The binder is a nanobody, a single antibody domain, and its target is a phage glutaredoxin, one of a family of small proteins that carry out thiol-disulfide exchange.

Target sequence: MNETKYLLFGSPTCMPCKNLKGILPVMNFEFEYKDVFENPELAAEHMVMSTPTMVKFVNGEKVATKVGQGEIMKFVDEEQNK
Starting binder sequence: QVQLVESGGGLVQAGGSLRLSCAASGYTDGILIAGWFRQAPGKEREGVAAMVISSGTTLYADSVKGRFTISRDKGKNTVYLQMDSLKPEDTATYYCAALVAISSTSPESHWGQGTQVTVSS

Structure prediction before any mutation:
């Protein structure tokens, strides 16, 4: 019924983005990675002005935005302890 | 390095209009996305409008659709926010922001200092 989706916006040389891309799969956290150079319209649609930025959707609606490696890790931890 | 300077804020009565300007200087050819954000006291900063520079595609928050228009003057390296039908809830500090490609793989975010918009009832 409820479809939850996570997008992680990043860029190739962003070290915090590389850290998240390495850590999140080890935590069994599913997400889609979106490079802002390859996806500028999608980034603009969600008002993404920095990397890394994670956006959570429930049934296609944006319900949360977290900016920076630290806030994203805290958010993921909270999501997995629900 | 990109520098962003906002102007055009002020006090206006409800139903009125204001036009904000964001002048960009420095390495402006690398700007990927330009946009406007706002923050009222005690509230989180929220995105208002954005433009993808290469395509001219514009995006708006639902709360401002039909009332606000983002536009650009490429010759002046300036992005505008036309705000019509202003409401007291539009009262906030408005910030210009840009996501800038400093290389083909490295973006950087830049923010202006903010300009105050106050809408009186």
């Amino acid at each position: 019924m409820n479809e939850t989706k996570y997008l992680l916006f990043g860029s190739p040389t962003c070290m915090p983005c590389k850290n998240l891309k390495g850590i999140l799969p080890v935590m069994n956290f599913e997400f889609e990675y979106k490079d802002v150079f390859e996806n500028p319209e999608l980034a603009a649609e969600h008002m993404v002005m920095s990397t890394p930025t994670m956006v959570k959707f429930v049934n296609g609606e944006k319900v949360a935005t977290k900016v920076g490696q630290g806030e994203i890790m805290k958010f993921v931890d909270e999501e997995q302890n629900k | 390095q990109v520098q962003l300077v906002e102007s055009g804020g002020g006090l206006v009565q409800a139903g009125g209009s204001l036009r904000l300007s964001c002048a960009a200087s420095g390495y402006t050819d690398g700007i990927l996305i330009a946009g406007w954000f706002r923050q009222a006291p005690g509230k989180e900063r929220e995105g208002v409008a954005a433009m993808v520079i290469s395509s001219g595609t514009t995006l708006y928050a639902d709360s401002v659709k039909g009332r606000f228009t983002i536009s650009r003057d490429k010759g002046k390296n300036t992005v505008y926010l036309q705000m019509d039908s202003l409401k007291p809830e539009d009262t906030a500090t408005y910030y210009c922001a840009a996501l800038v490609a400093i290389s083909s793989t490295s973006p950087e975010s830049h923010w202006g200092q903010g300009t105050q918009v106050t809408v009186s009832s």

Residues are numbered sequentially along each chain, not by an antibody scheme. No binding was measured for anything described here: structures and outcomes alike are computed.

The site on the target has three parts. One loop presents Ser11, Pro12 and Thr13. A second region is largely hydrophobic, with Val36 and Phe37 on one side and Met47, Val48 and Met49 on the other. Between them in sequence lies a helical stretch containing Pro40, Glu41, Ala43, Ala44 and Glu45, which is greasy in places and acidic in others.

In the starting design, CDR1 contributes Leu32, which rests on target Phe37, and Ile33, which reaches Pro40, Ala43, Ala44 and Met49. CDR2 covers the helical stretch: Ala50 and Leu59 touch Ala44, while Val52, Ser55 and Thr57 meet Glu41. CDR3 spans the rest. Its Leu99 lies against Val36 and Met49, Pro107 touches Ser11, Val36 and Phe37, and Thr105 and Ser106 hydrogen-bond to Thr13.

## Candidate 1: A50F

The mutation A50F appears, by prediction, to compromise binding severely, so the starting design remains the best design so far. Ala50 sits in CDR2, where its small methyl side chain packs against target Ala44. Phe50 puts a large aromatic ring in its place, and the model no longer settles on a dependable arrangement of the two proteins. The likely reason is size: a position that suits alanine may have no room for a phenyl ring.

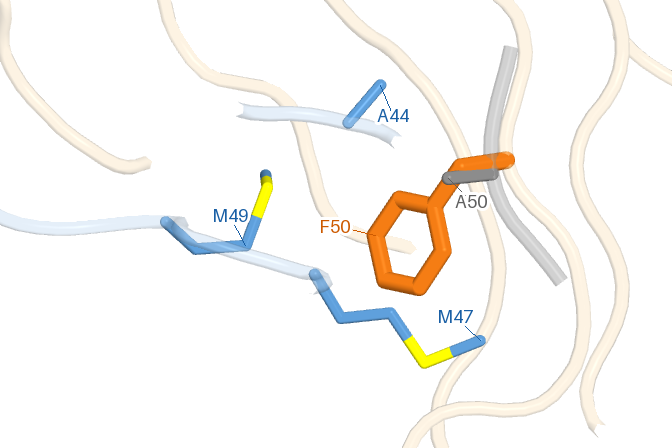
A50F in close-up, with the old side chain gray, the new one orange and target residues Ala44, Met47 and Met49 blue. Throughout, dashed lines are the polar contacts of just the one model drawn; the text goes by what most predictions agree on, which may be fewer bonds.

## Candidate 2: L32Q and A98G

Together, L32Q in CDR1 and A98G in CDR3 are predicted to make the binder bind the target worse, and neither is kept. Gln32 still touches target Phe37, as Leu32 did, and residue 98 has only a glancing contact with Met49 before and after. Elsewhere, Leu99 gains Ser50, but Thr105 loses Pro12 and both of its hydrogen bonds to Thr13. A polar glutamine is probably a poorer partner for Phe37 than leucine, though the pair cannot be separated.

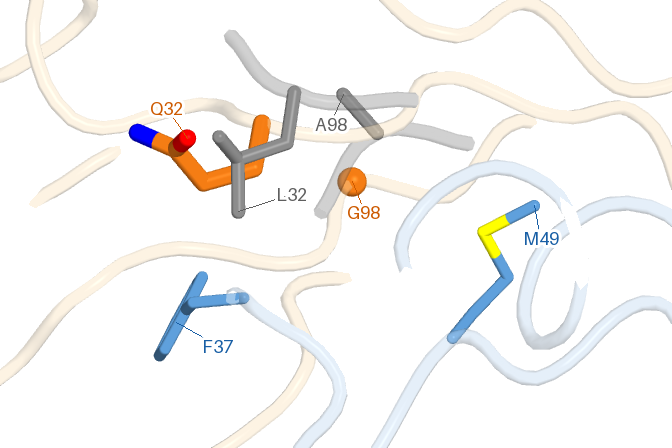
L32Q and A98G beside target residues Phe37 and Met49.

## Candidate 3: I33W and T105Q

The predicted affinity conferred by I33W with T105Q trails that of the best design so far, which stays unchanged. Ile33, in CDR1, is a central hydrophobic contact, touching Pro40, Ala43, Ala44 and Met49 of the target. Thr105, in CDR3, packs on Pro12 and holds Thr13 through two hydrogen bonds made by its own backbone. With both mutations in place, no reliable pose emerges, so the fate of these contacts is unknown. Tryptophan's bulk may be too much for the space isoleucine fills, but the glutamine could equally share the blame.

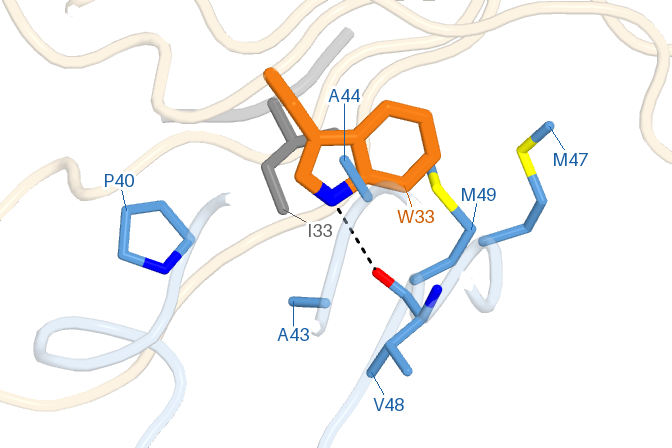
I33W near target residues Pro40, Ala43, Ala44, Met47, Val48 and Met49.

## Candidate 4: P107A

If P107A is introduced, the predicted verdict for binding is no change, and the best design so far is retained. Pro107 lies late in CDR3 and touches Ser11, Val36 and Phe37 of the target. The smaller Ala107 keeps only Phe37, and the neighboring Ser106 loses its hydrogen bond to Thr13. Those losses would suggest a weaker interface, and the contacts do not explain why the prediction holds level.

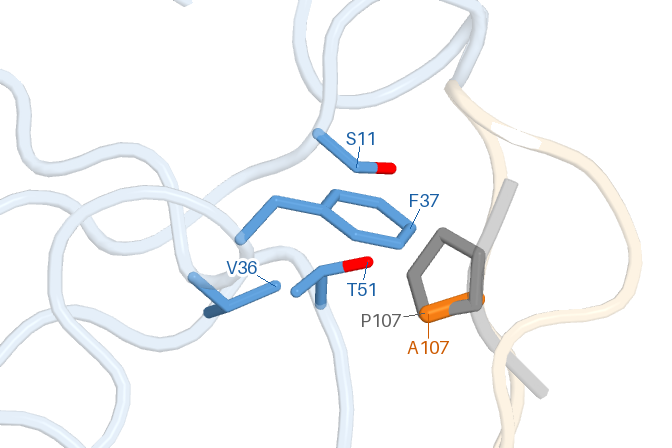
P107A with target residues Ser11, Val36, Phe37 and Thr51.

## Candidate 5: A97H and S106W

With A97H and S106W, both in CDR3, the binder is predicted to end up binding far worse, and the best design so far stands. Ala97 is a small residue resting on target Met49; Ser106 hydrogen-bonds to Thr13. Their replacements are both much larger, and the model cannot place the resulting complex with any assurance. Crowding is the simplest inference, since two compact side chains give way to bulky rings at once, but the result does not show which does more harm.

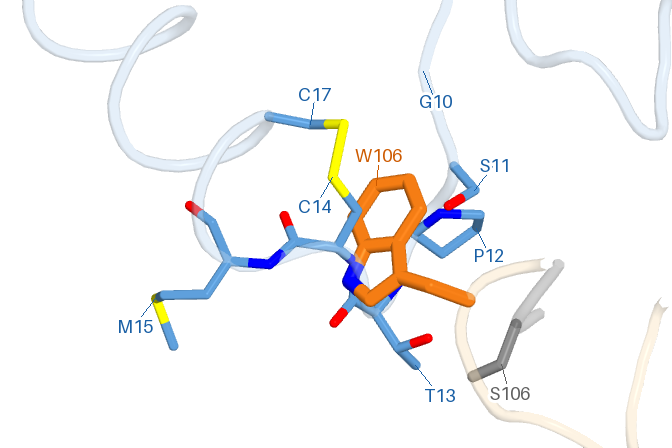
S106W laid onto the earlier design's pose, with target residues Gly10, Ser11, Pro12, Thr13, Cys14, Met15 and Cys17.

## Candidate 6: S103L

For this binder, S103L is predicted to be binding-neutral, and the best design so far is not replaced. Ser103, in CDR3, merely grazes target Phe37, whereas Leu103 packs on it properly. Leu99 also gains Ser50, and Ser106 now touches Cys14 and hydrogen-bonds to the backbone of Thr13. Against this, Ile33 loses Pro40, and Thr105 loses Pro12 and its backbone-to-backbone hydrogen bond with Thr13. The added greasy contact with Phe37 may simply be offset by what is lost elsewhere.

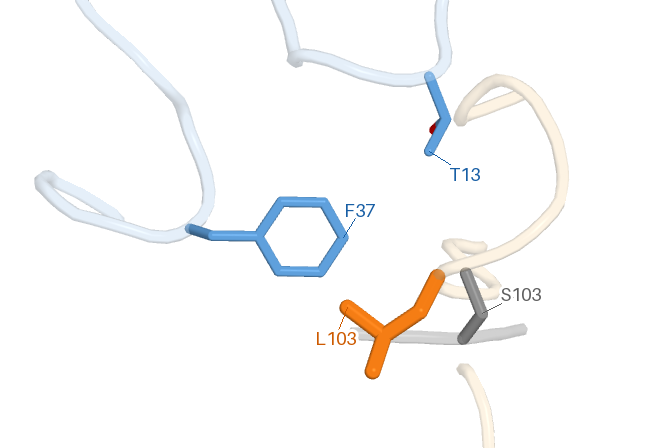
S103L beside target residues Thr13 and Phe37.

## Candidate 7: L99Y

The mutation L99Y appears, by prediction, to compromise binding, and Leu99 is kept. This CDR3 residue bridges two hydrophobic parts of the target, packing on Val36 and Met49. Tyrosine is larger and carries a polar hydroxyl, and with it the model offers no trustworthy pose. A plausible reading is that this greasy spot accepts leucine more easily than a bigger, partly polar ring.

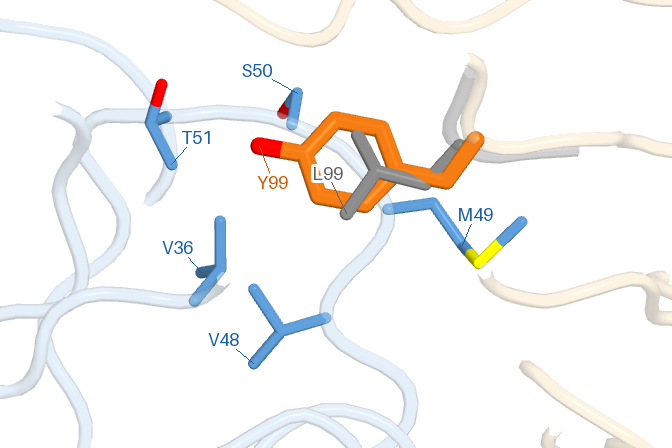
L99Y with target residues Val36, Val48, Met49, Ser50 and Thr51.

## Candidate 8: A50V, V52L and L99P

Introduced together, A50V, V52L and L99P are predicted to make the binder bind the target far worse, so all three are dropped. In the best design so far, Ala50 touches Ala44, Val52 packs on Pro40 and Glu41, and Leu99 covers Val36 and Met49. The triple mutant yields no pose firm enough to compare. Replacing Leu99 with proline removes a flexible hydrophobic side chain and stiffens the loop, which may contribute, but the three effects remain entangled.

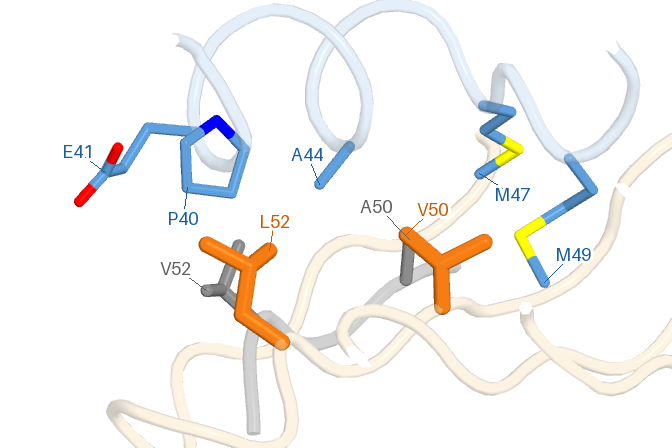
V52L and A50V near target residues Pro40, Glu41, Ala44, Met47 and Met49.

## Candidate 9: A34G, P107F and S109P

The predicted affinity conferred by A34G, P107F and S109P falls far below that of the best design so far, which is unchanged. Ala34, in CDR1, only brushes Met49, and Ser109, in CDR3, has similarly light contact with Met49 and Ser50. Pro107 is the more engaged residue, touching Ser11, Val36 and Phe37. The modelled complex becomes uncertain with all three changes. Phenylalanine may be too large for position 107, though the other two mutations could also be responsible.

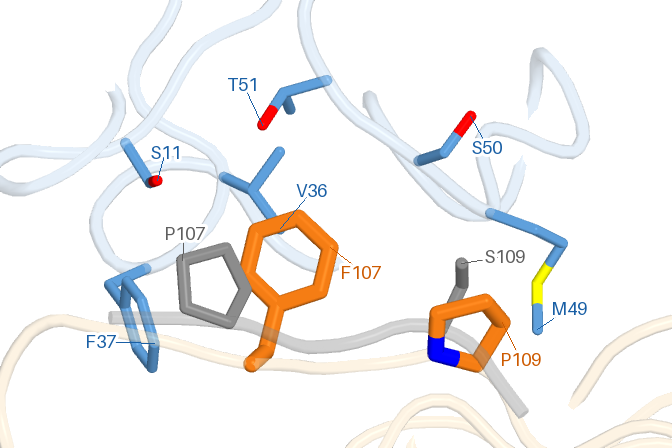
P107F and S109P with target residues Ser11, Val36, Phe37, Met49, Ser50 and Thr51.

## Candidate 10: G30N and S54R

If G30N and S54R are introduced, the predicted verdict for binding is improvement, and this pair becomes the best design so far. Residue 30 is in CDR1 and residue 54 in CDR2. Neither has a steady contact with the target before the change, and neither Asn30 nor Arg54 gains one. The contacts therefore do not explain the result. Arginine does bring positive charge to a loop that faces acidic Glu41, which might help at a distance, but that is only a possibility.

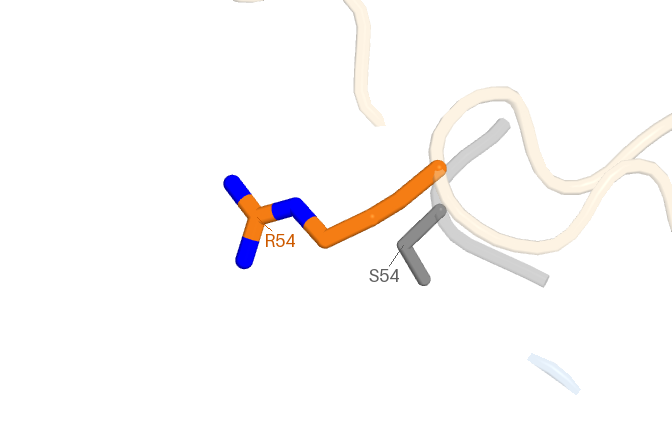
S54R in CDR2, with no target residue close enough to be drawn.

## Candidate 11: A34M, A101M and T105E

With A34M, A101M and T105E, the binder is predicted to end up binding worse, so the design carrying Asn30 and Arg54 goes forward. Met34 loses the slight touch Ala34 had on Met49, while Met101 still packs on Phe37 as Ala101 did. Glu105 keeps one backbone hydrogen bond to Thr13 but loses the other, along with Pro12. Ser106 gains a backbone hydrogen bond to Thr13; Pro107 loses Phe37, and Ser109 loses its hydrogen bond to the backbone of Met49. On balance the CDR3 contacts thin out, which probably matters, whichever mutation causes it.

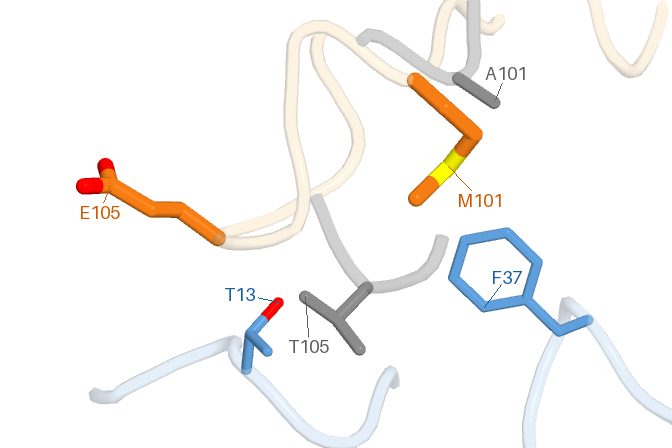
T105E and A101M, with the old binder laid onto the new pose, beside target residues Thr13 and Phe37.

## Candidate 12: L32F and P107L

For this binder, L32F with P107L is predicted to be binding-neutral, and neither mutation is adopted. Phe32 extends the CDR1 contact from Phe37 alone to Val36, Phe37 and Pro40. Leu107 touches Ser11, Val36 and Phe37, where Pro107 in the current best design meets only Ser11 and Phe37. In exchange, Ile33 loses Ala43 and Leu99 loses Val36. The larger hydrophobic side chains seem to win contacts partly at their neighbors' expense, which may be why the total does not move.

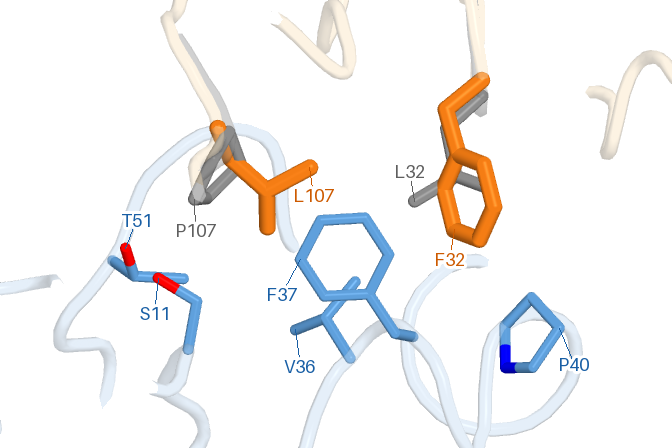
P107L and L32F with target residues Ser11, Val36, Phe37, Pro40 and Thr51.

## Candidate 13: P107V

The mutation P107V appears, by prediction, to boost binding, and Val107 joins Asn30 and Arg54 in the best design so far. Pro107 packs on Ser11 and Phe37; Val107 gives up Ser11 and packs on Val36, Phe37 and Thr51. Nearby, Thr105 adds a hydrogen bond to Thr13 through its side chain. A compact, greasy valine probably suits the hydrophobic surface of Val36 and Phe37, and this mutation stands alone, so the predicted gain belongs to it.

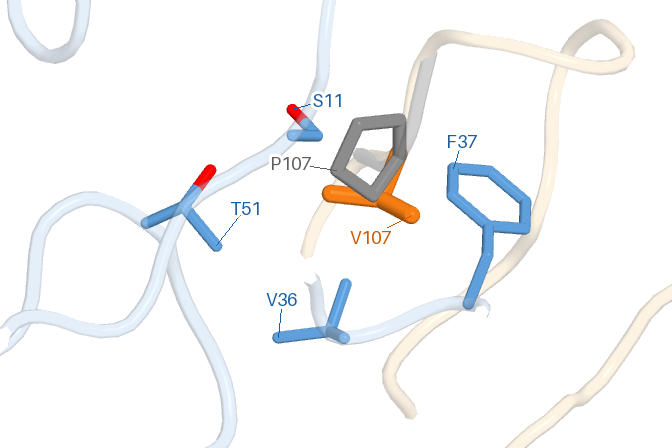
P107V with target residues Ser11, Val36, Phe37 and Thr51.

## Candidate 14: S104V and T105P

Together, S104V and T105P are predicted to make the binder bind the target far worse, and the best design so far is kept. Val104 packs on Phe37, which Ser104 only grazes. Pro105 still touches Pro12 and Thr13 and adds Phe37, but every hydrogen bond that Thr105 made to Thr13 is gone. Proline has no backbone N-H to offer and no side-chain hydroxyl, so the lost hydrogen bonding is a likely cause, although S104V is not tested apart.

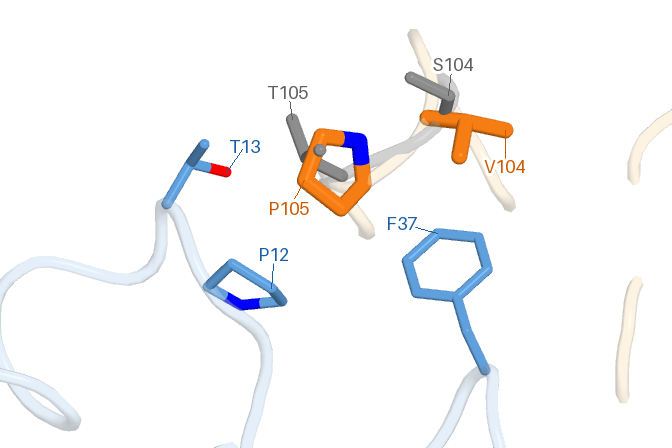
T105P and S104V beside target residues Pro12, Thr13 and Phe37.

## Candidate 15: G35V

The predicted affinity conferred by G35V falls far below that of the best design so far, which therefore retains Gly35. This residue, at the end of CDR1, barely reaches Met49. Val35 packs on Met47 and Met49, and other residues gain contacts too: Ala50 with Met47, and Ser109 and Trp111 with Met49. More contact thus accompanies a much poorer prediction. The added side chain may crowd a place that needs glycine, but the contacts themselves do not show the cost.

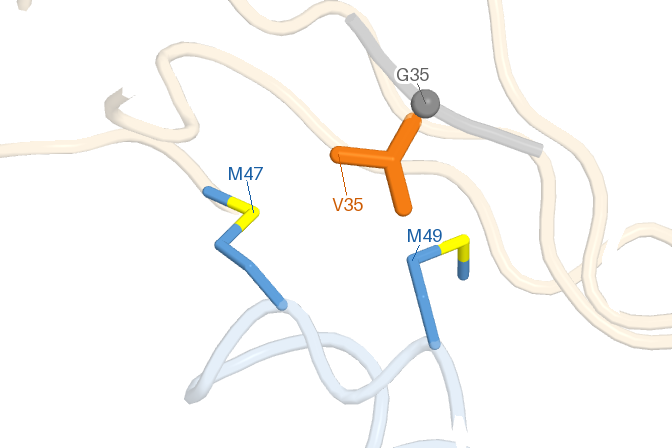
G35V with target residues Met47 and Met49.

## Candidate 16: A34V and S109R

If A34V and S109R are introduced, the predicted verdict for binding is impairment, and both are left out. Val34 touches Met49 as lightly as Ala34 does. Arg109, in CDR3, packs on Met49 and Ser50, where Ser109 packs on Ser50 only. The contacts offer no clear reason for the decline. One guess is that a long, charged side chain is poorly matched to greasy Met49, but A34V may also contribute.

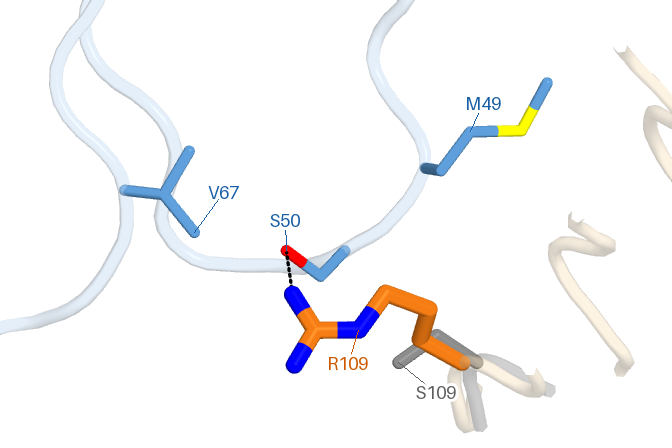
S109R near target residues Met49, Ser50 and Val67.

## Candidate 17: D29S, G56D and L59I

With D29S, G56D and L59I, the binder is predicted to end up binding better, and the trio is carried into the best design so far. Ser29 and Asp56 have no steady target contact, like the residues they replace, and Ile59 packs on Ala44 and Glu45 just as Leu59 did. The visible change is at Arg54, already present, which now packs on Pro40 and forms a salt bridge with Glu41. Ala50 loses Ala44. The new pairing of opposite charges may account for the gain, but no single mutation can be credited with it.

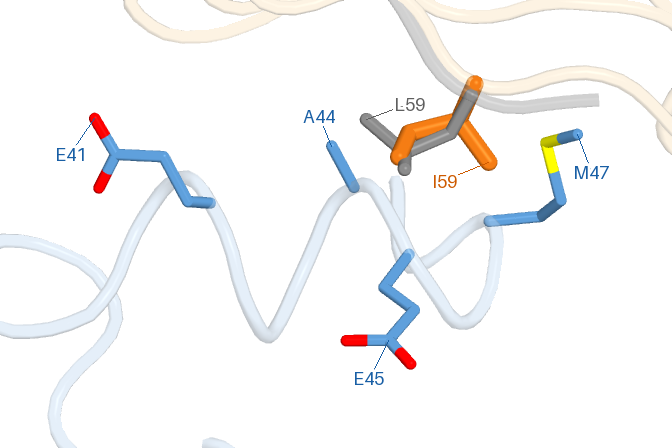
L59I with target residues Glu41, Ala44, Glu45 and Met47.

The overall best is this last design, which carries D29S, G30N, S54R, G56D, L59I and P107V. It is predicted to bind far better than the starting design, and its modelled interface is confident.

Final binder sequence: QVQLVESGGGLVQAGGSLRLSCAASGYTSNILIAGWFRQAPGKEREGVAAMVIRSDTTIYADSVKGRFTISRDKGKNTVYLQMDSLKPEDTATYYCAALVAISSTSVESHWGQGTQVTVSS

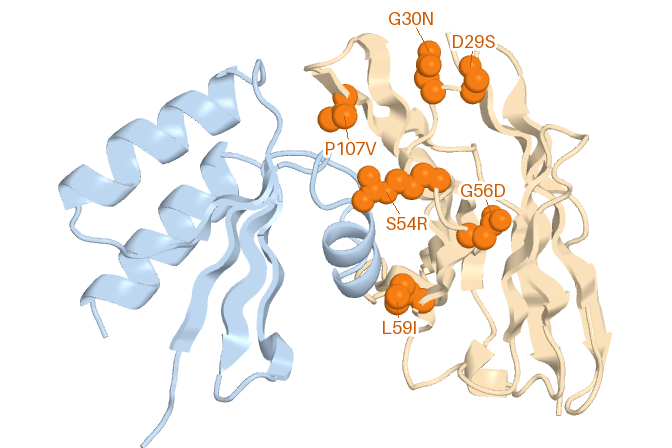
The whole final complex, target pale blue and binder pale orange, with the side chains that differ from the start shown as orange spheres.

## What this target wants from a binder

Against the hydrophobic surface of Val36, Phe37 and Met49, the predictions favor compact, greasy side chains. Leu99 is best left alone: tyrosine is predicted to be worse, and proline fails in company. At position 107, valine is favored, alanine is level with proline, leucine is level when paired with L32F, and phenylalanine appears only in a poor triple. Leu32 and Ile33 complete this surface. Phenylalanine at 32 looks tolerable, while glutamine at 32 and tryptophan at 33 appear in worse pairs.

Near Ala44 and Met47, small size matters. Ala50 should not become phenylalanine, and valine there is doubtful. Gly35 should stay glycine, even though valine adds contacts.

Glu41 favors polar or positively charged partners: Ser55 and Thr57 at the start, joined by Arg54 in the final design. Arginine's benefit is likely but unproven, since it always arrived or gained its salt bridge alongside other mutations.

Thr13 wants hydrogen bonds from Thr105 and Ser106. Glutamine, glutamate and proline at 105, and tryptophan at 106, all occur in candidates predicted to be worse, though never alone. Ser109, which hydrogen-bonds to the backbone of Met49 in the final design, also looks worth keeping; its proline and arginine versions fared poorly, again in combination.

Above all, the predictions favor fit over sheer contact: filling a tight spot can cost more than the added touch returns.